# An antibody Fv against CutA, swap by swap

The starting design was an antibody Fv that laid its long CDR-H3 across strands and a loop of the divalent-cation tolerance protein CutA, from unclassified Candidatus Hadarchaeia. All structures here were modeled, and the binding effects are estimates that no experiment has tested.

Target sequence: MFSIVLTTVKDRREANRISRALVSEKLAACVSIIPNVSSVYRWQGRVEKSREMILVIKTATKKMERLTSRIRELHSYQVPEIISLKVQGGLPQYLKWLKESLD

Starting design: VH: QVHLVQSGSELKKPGASVKVSCKASGYTFTNSKMKWVRQAPGQGLEWMGWIFPGTGFTAYAQGFTGRFVFSLDTSVDTAFLEISSLKTEDTGIYYCATTDLRLLNTPHASTFSMTVWGRGTLVTVSS VL: QSVLTQPPSASGTPGQSVNISCSGSSSIDEESYVYWYQQLPGTAPKLLIYRNDERPSGVPDRFSGSKSDTSASLAISGLRSEDEADYYCATDADDGLNLLFGGGTKLTVL

The two are predicted to dock like this:
């Protein structure tokens, strides 16, 4: 089945580099880049804020282990956000394309 | 605490090889990238690249893709830098460095936020 | 390859402020992160500033960083004799996987 993986990156250069690598290596069928994200979180007793971009990565669930490892290799953050959501359903023609894009 | 202990200084002739070690402690070795930085005598810092102990993936800076090899022994939490076919221009101090997020204001800090450094290994290459 | 340019030297007297510049029109833009490293004589480098203007634990607030269009600056206020060191700026290299150091600035405290 299919998964959506979310990761946040520090800038446009990183977003493009990771997206191109994942798609060209067939670890993702598609990566959507959402710019201008403000992340608000608690860290070491303080509320902190970071400006980031979100990568929305569409992939097959069977690719998840290799995808996660590859993101860790390419990602500049020490501990990157890498979280996944199961795709419950979708347009059959799109899902077929998604599968074929990953072999 | 996070510590990086590097091997002692080396005196080599041109054409020889050297292997510098960097033993890590105080963190899970496979969770943090290990960076290598060179400094020739009287010169500035020069970025060499890094290795990720989690997968063994390496990234070499331009100019370090030939005679320079990063490697690991994860059973003893140690990273290595090997330099083959040594030249006199390889003379310098070789540092390893890593990141301890506990010293930083955000978990979103880049691996280039190198909060922990080894003391450096002097490699002298002379005829 | 991109270059980060720093003045080779800077000086100040104790108690004064000093700024060390780092320029790189092709290496620094509005999205770049700039780092600053201090190297005291005979020692390993120490991270002073990351993410343009943030200080790790243990770095006093008299060290501050700033970044604009194609340049960055390290400011040191309340200058002390122990601040005499080499200072390096750094940013992501063009490949996005590696780091690029500036040439370094030797700070003398007179």
């Amino acid at each position: 089945m299919f998964s959506i993986v979310l990761t946040t990156v520090k800038d446009r250069r990183e977003a493009n580099r990771i997206s191109r690598a994942l798609v060209s290596e067939k670890l993702a069928a598609c990566v959507s880049i959402i710019p201008n994200v403000s992340s608000v979180y608690r860290w070491q007793g303080r509320v902190e804020k970071s400006r980031e971009m979100i990568l929305v990565i569409k992939t097959a669930t069977k690719k998840m282990e290799r995808l996660t490892s590859r993101i860790r290799e390419l990602h500049s953050y020490q501990v990157p956000e890498i979280i996944s959501l199961k795709v419950q359903g979708g347009l059959p023609q799109y899902l077929k394309w998604l599968k074929e894009s990953l072999d | 605490q996070v510590h990086l202990v590097q091997s002692g200084s080396e005196l080599k002739k041109p054409g020889a090889s050297v292997k510098v070690s960097c033993k890590a402690s105080g963190y899970t070795f496979t969770n943090s990238k290990m960076k290598w930085v060179r400094q020739a005598p009287g010169q500035g810092l020069e970025w060499m690249g890094w290795i990720f102990p989690g997968t063994g993936f390496t990234a070499y800076a331009q100019g370090f893709t030939g005679r320079f090899v990063f490697s690991l022994d994860t059973s003893v939490d140690t990273a290595f830098l090997e330099i083959s076919s040594l030249k006199t221009e390889d003379t310098g101090i070789y540092y390893c460095a890593t990141t301890d997020l506990r010293l930083l204001n955000t978990p979103h800090a880049s691996t280039f936020s190198m909060t922990v450094w080894g003391r450096g290994t002097l490699v002298t290459v002379s005829s | 390859q991109s270059v980060l340019t720093q003045p080779p030297s800077a000086s100040g007297t104790p108690g004064q402020s000093v700024n060390i510049s780092c320029s790189g029109s092709s290496s620094i833009d509005e999205e770049s992160y700039v780092y600053w490293y201090q190297q005291l004589p005979g020692t390993a480098p120490k991270l002073l500033i990351y993410r343009n203007d943030e200080r790790p634990s243990g770095v006093p607030d008299r060290f501050s960083g700033s970044k604009s269009d194609t340049s960055a600056s390290l400011a040191i206020s309340g200058l002390r004799s122990e601040d005499e060191a080499d200072y390096y700026c750094a940013t992501d290299a063009d490949d996005g996987l590696n780091l690029l150091f500036g040439g370094g600035t030797k700070l003398t405290v007179l």

Binder residues are prefixed H: (heavy) or L: (light) and numbered sequentially along each chain; unprefixed residues are the target's. CDR-H3 covered Tyr41, Trp43 and the Ser76–Val79 loop. CDR-H1 and CDR-H2 met the helix at Arg72 and Glu73, while the light chain faced Lys10, Asp11, Arg12 and Arg17.

## H:Lys33→Thr

H:Lys33, in CDR-H1, hydrogen-bonded to the backbone of Arg72, Glu73 and His75. The threonine variant was predicted to bind more weakly than its parent, the best design so far. It held no stable contact here, probably because threonine lacks the reach and charge that suit carbonyls at a helix end.

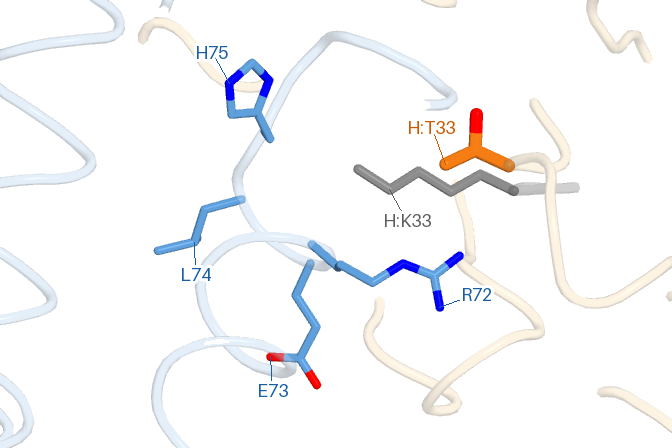
H:Lys33→Thr near Arg72, Glu73 and His75, with the old side chain gray, the new one orange and target residues blue. These views use one predicted model apiece and draw its polar contacts as dashes; the text follows the consensus of the predictions, so the two can differ.

## H:Leu101→Pro

In CDR-H3, H:Leu101 rested against Trp43, Gln78 and Val79. Proline was predicted to be neutral. Its ring touched the same residues, suggesting that another nonpolar shape can fill this spot.

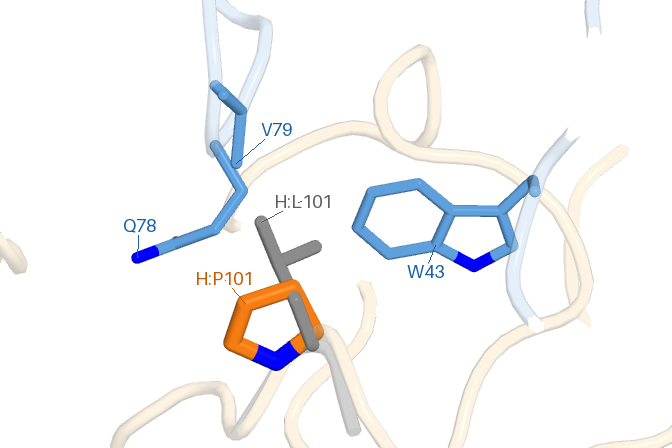
H:Leu101→Pro beside Trp43, Gln78 and Val79.

## H:Ala109→Tyr + H:Ser110→Gln

H:Ala109 shared a backbone hydrogen bond with Gln78, while H:Ser110 only grazed Ser76 and Tyr77. This variant scored below the parent. Tyrosine reached Lys10, Tyr77 and the Arg51 backbone, and glutamine met Tyr77 and Gln78. The backbone bond at H:109 disappeared, however, so the added bulk may have displaced the loop.

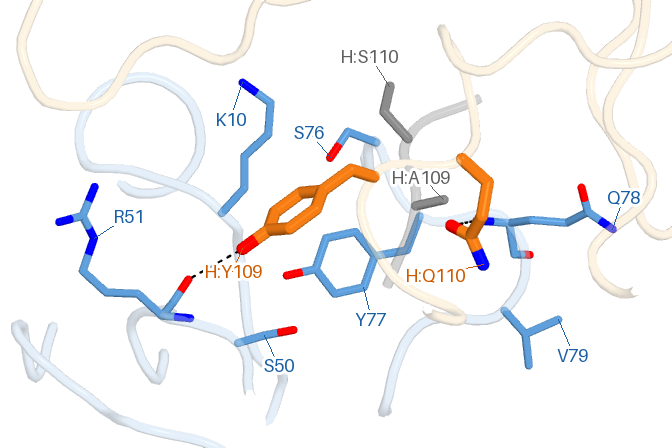
H:Ala109→Tyr + H:Ser110→Gln among Lys10, Arg51, Tyr77 and Gln78.

## H:Ser32→Phe

H:Ser32, in CDR-H1, formed a hydrogen bond with Gln78. Phenylalanine scored level with the parent. It lay against Gln78 and Val79, and that packing perhaps offset the lost bond.

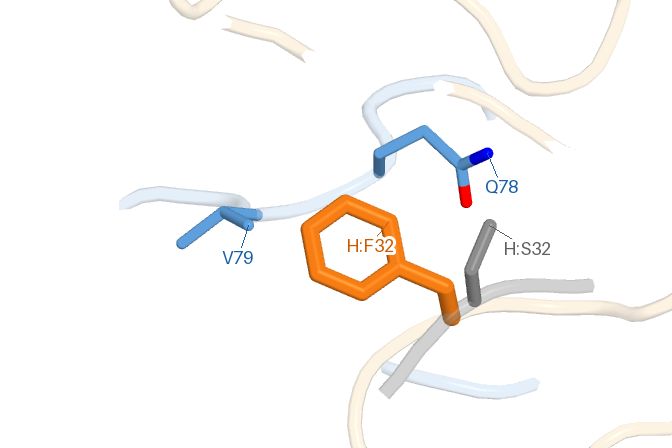
H:Ser32→Phe next to Gln78 and Val79.

## L:Leu97→Phe

L:Leu97, in CDR-L3, touched Arg17 and Leu74. With phenylalanine, predicted binding was about the same. The ring kept both partners and apparently gained little from its size.

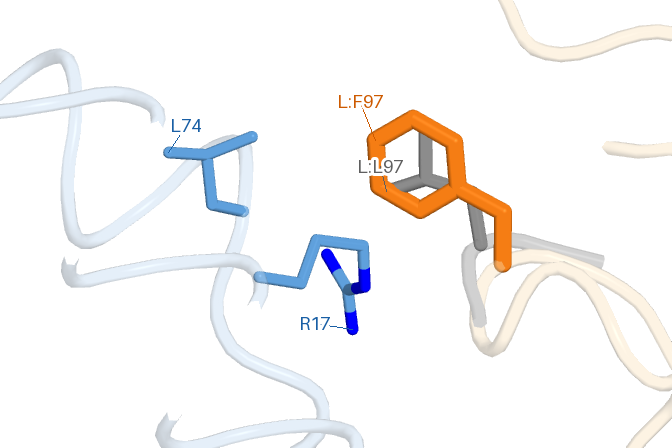
L:Leu97→Phe with Arg17 and Leu74.

## L:Asp92→Leu

L:Asp92, also in CDR-L3, formed a salt bridge with Lys10 but sat near the like-charged Asp11. The swap was predicted to be beneficial, and this variant became the parent. Leucine made no lasting target contact, while L:Glu31 gave up Arg12 and bonded through its backbone to Lys10. Relief of repulsion from Asp11 may have outweighed the lost salt bridges.

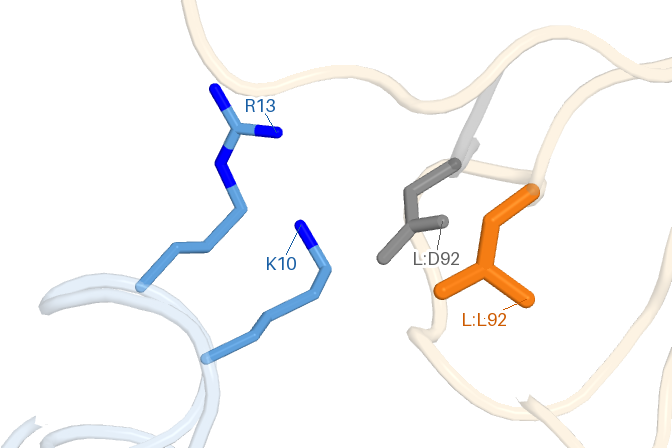
L:Asp92→Leu near Lys10 and Arg13.

## H:Phe57→Trp

H:Phe57, in CDR-H2, leaned on Glu73. Tryptophan made no clear difference in silico. It extended to Arg70, but L:Leu97 lost touch with Leu74, possibly an even trade.

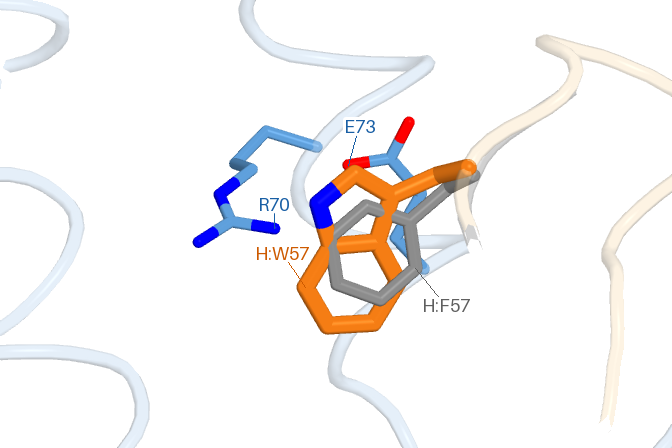
H:Phe57→Trp beside Arg70 and Glu73.

## H:His108→Val + H:Thr111→Leu

H:His108 lay against Tyr41 and Tyr77 and hydrogen-bonded to Ser50. H:Thr111 paired backbones with Ser76 and bonded to Gln78. The variant was predicted to bind far worse. Valine retained only Tyr77, and leucine kept Ser76 but lost the Gln78 bond. Removing aromatic packing and polar contacts together probably explains the drop, though neither swap was tested alone.

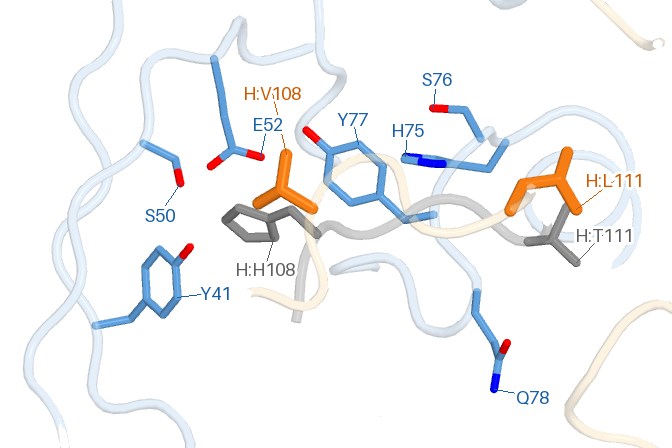
H:His108→Val + H:Thr111→Leu among Tyr41, Ser50, Ser76, Tyr77 and Gln78.

## H:Leu101→Ile

H:Leu101, still against Trp43, Gln78 and Val79, was exchanged for its isomer. The swap was predicted to be neutral. Isoleucine preserved those contacts, again suggesting that nonpolar character matters more here than exact shape.

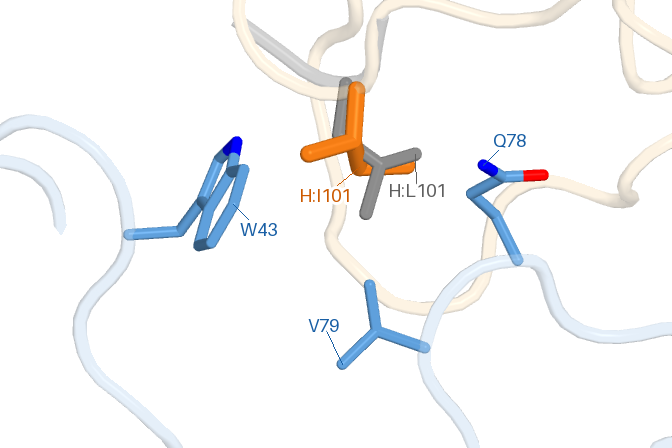
H:Leu101→Ile with Trp43, Gln78 and Val79.

## H:Ser110→His

H:Ser110 rested on Ser76 in this parent. Histidine underperformed in silico, although it touched Lys10, Ser76 and Tyr77 and hydrogen-bonded to Ser76. These contacts do not explain the loss; crowding is one possibility.

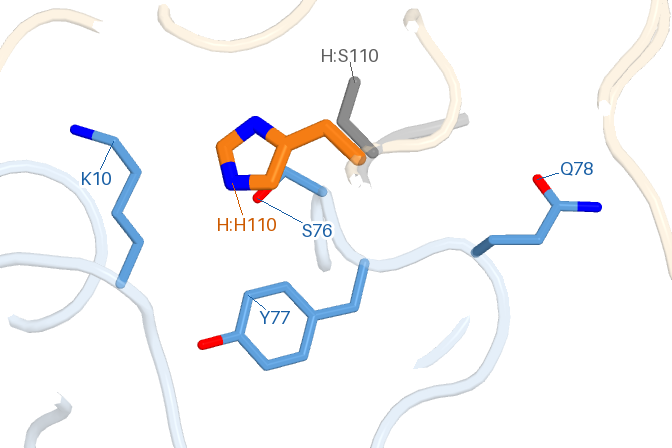
H:Ser110→His near Lys10, Ser76 and Tyr77.

## H:Arg102→Asn + H:Thr111→Asn

H:Arg102 bonded through its backbone to Gln44, and H:Thr111 held Ser76 and Gln78. Together the swaps were predicted to be deleterious. The Gln44 and Ser76 bonds survived, and H:Asn111 reached the His75 backbone, but Gln78 lost its bonds to H:111 and H:Thr99. That loss is a plausible cause, although removing the arginine could also matter.

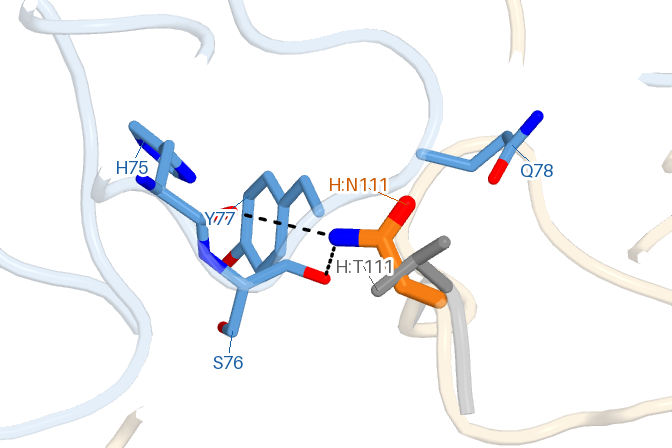
H:Thr111→Asn beside His75, Ser76 and Gln78.

## H:Pro107→Arg

H:Pro107 sat against the rings of Tyr41 and Trp43. The arginine variant was predicted to bind more tightly and was carried forward. Arginine kept both contacts, and neighboring H:His108 gained packing against Ser50 and Glu52. A long, cationic side chain may suit these aromatic faces, or removing proline may have let the loop settle.

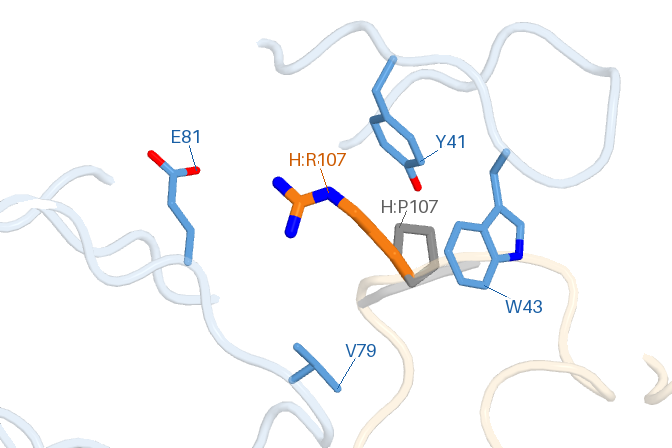
H:Pro107→Arg with Tyr41, Trp43, Val79 and Glu81.

## H:Thr106→Tyr + H:Ser110→Thr

H:Thr106 hydrogen-bonded to Tyr41, while H:Ser110 lightly brushed Ser76, Tyr77 and Gln78. The pair scored above the parent, and both swaps were kept. Tyrosine exchanged the Tyr41 bond for contact with Glu48 and Ser50, and threonine nestled against Lys10 and Ser76. H:His108 moved its hydrogen bond from Ser50 to Glu52, and H:Arg107 reached Val79. Closer packing along the loop probably helped, but the credit cannot be divided.

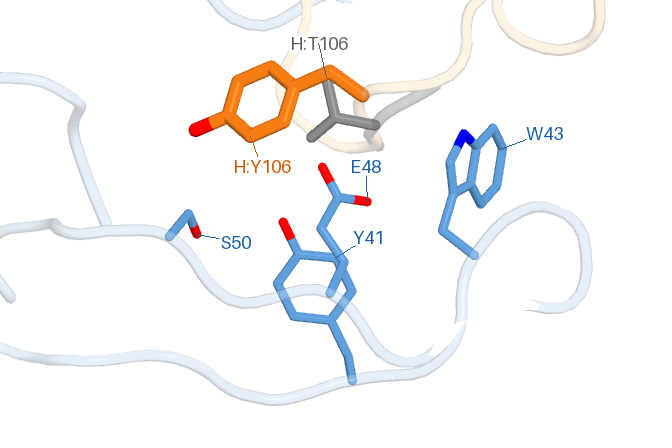
H:Thr106→Tyr near Tyr41, Glu48 and Ser50.

## H:Thr111→Pro

H:Thr111 still bonded to the Ser76 backbone and to Gln78. Proline was predicted to bind worse. It touched Gln78 but made neither bond, consistent with its lack of a backbone NH and a hydroxyl. CDR-L3 also lost contacts with Arg17 and Leu74.

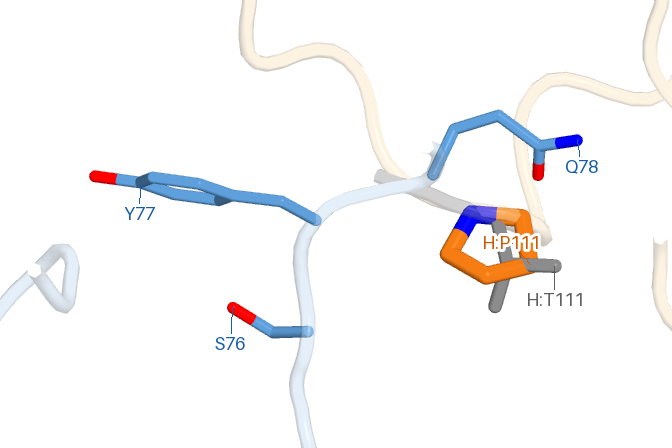
H:Thr111→Pro alongside Ser76, Tyr77 and Gln78.

## H:Leu101→His + L:Leu97→Tyr

H:Leu101 contacted Trp43, Gln78 and Val79, and L:Leu97 touched Leu74. This variant scored far below the parent. Tyrosine stayed on Leu74, whereas histidine kept only Val79. A polar ring on that largely nonpolar patch is the likelier cause, though the swaps were not separated.

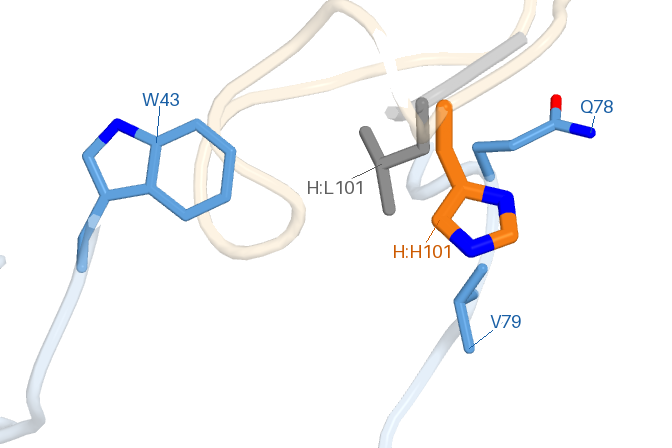
H:Leu101→His beside Trp43, Gln78 and Val79.

## The resulting design

The best design carried L:Asp92→Leu + H:Pro107→Arg + H:Thr106→Tyr + H:Ser110→Thr. It was predicted to bind far better than the start, with a confidently modeled interface.

Final sequence: VH: QVHLVQSGSELKKPGASVKVSCKASGYTFTNSKMKWVRQAPGQGLEWMGWIFPGTGFTAYAQGFTGRFVFSLDTSVDTAFLEISSLKTEDTGIYYCATTDLRLLNYRHATTFSMTVWGRGTLVTVSS VL: QSVLTQPPSASGTPGQSVNISCSGSSSIDEESYVYWYQQLPGTAPKLLIYRNDERPSGVPDRFSGSKSDTSASLAISGLRSEDEADYYCATLADDGLNLLFGGGTKLTVL

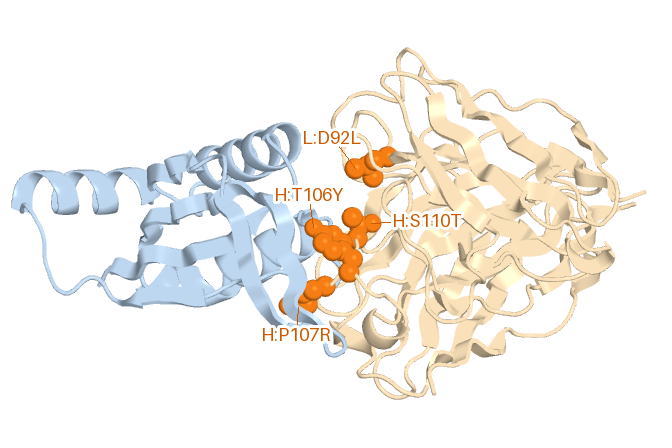
The whole final complex, with the target pale blue, the binder pale orange and the changed side chains as orange spheres.

## What CutA wants from a binder

The predictions favor a CDR-H3 that covers Tyr41 and Trp43 while pairing backbones with Gln78 and Ser76 through H:Ala109 and H:Thr111. They favor a nonpolar residue at H:101, arginine over proline at H:107, and threonine at H:111, where every replacement lost the Gln78 bond. On evidence from paired swaps, they also favor tyrosine at H:106, histidine at H:108 and small side chains at H:109 and H:110.

Outside that loop, the models prefer lysine at H:33 for the helix end, and uncharged leucine over aspartate at L:92, near Asp11. Larger aromatics at H:32, H:57 and L:97 brought no predicted gain. The changes to avoid are shortening H:Lys33, adding bulk at H:110, placing proline at H:111 and, probably, making H:101 polar.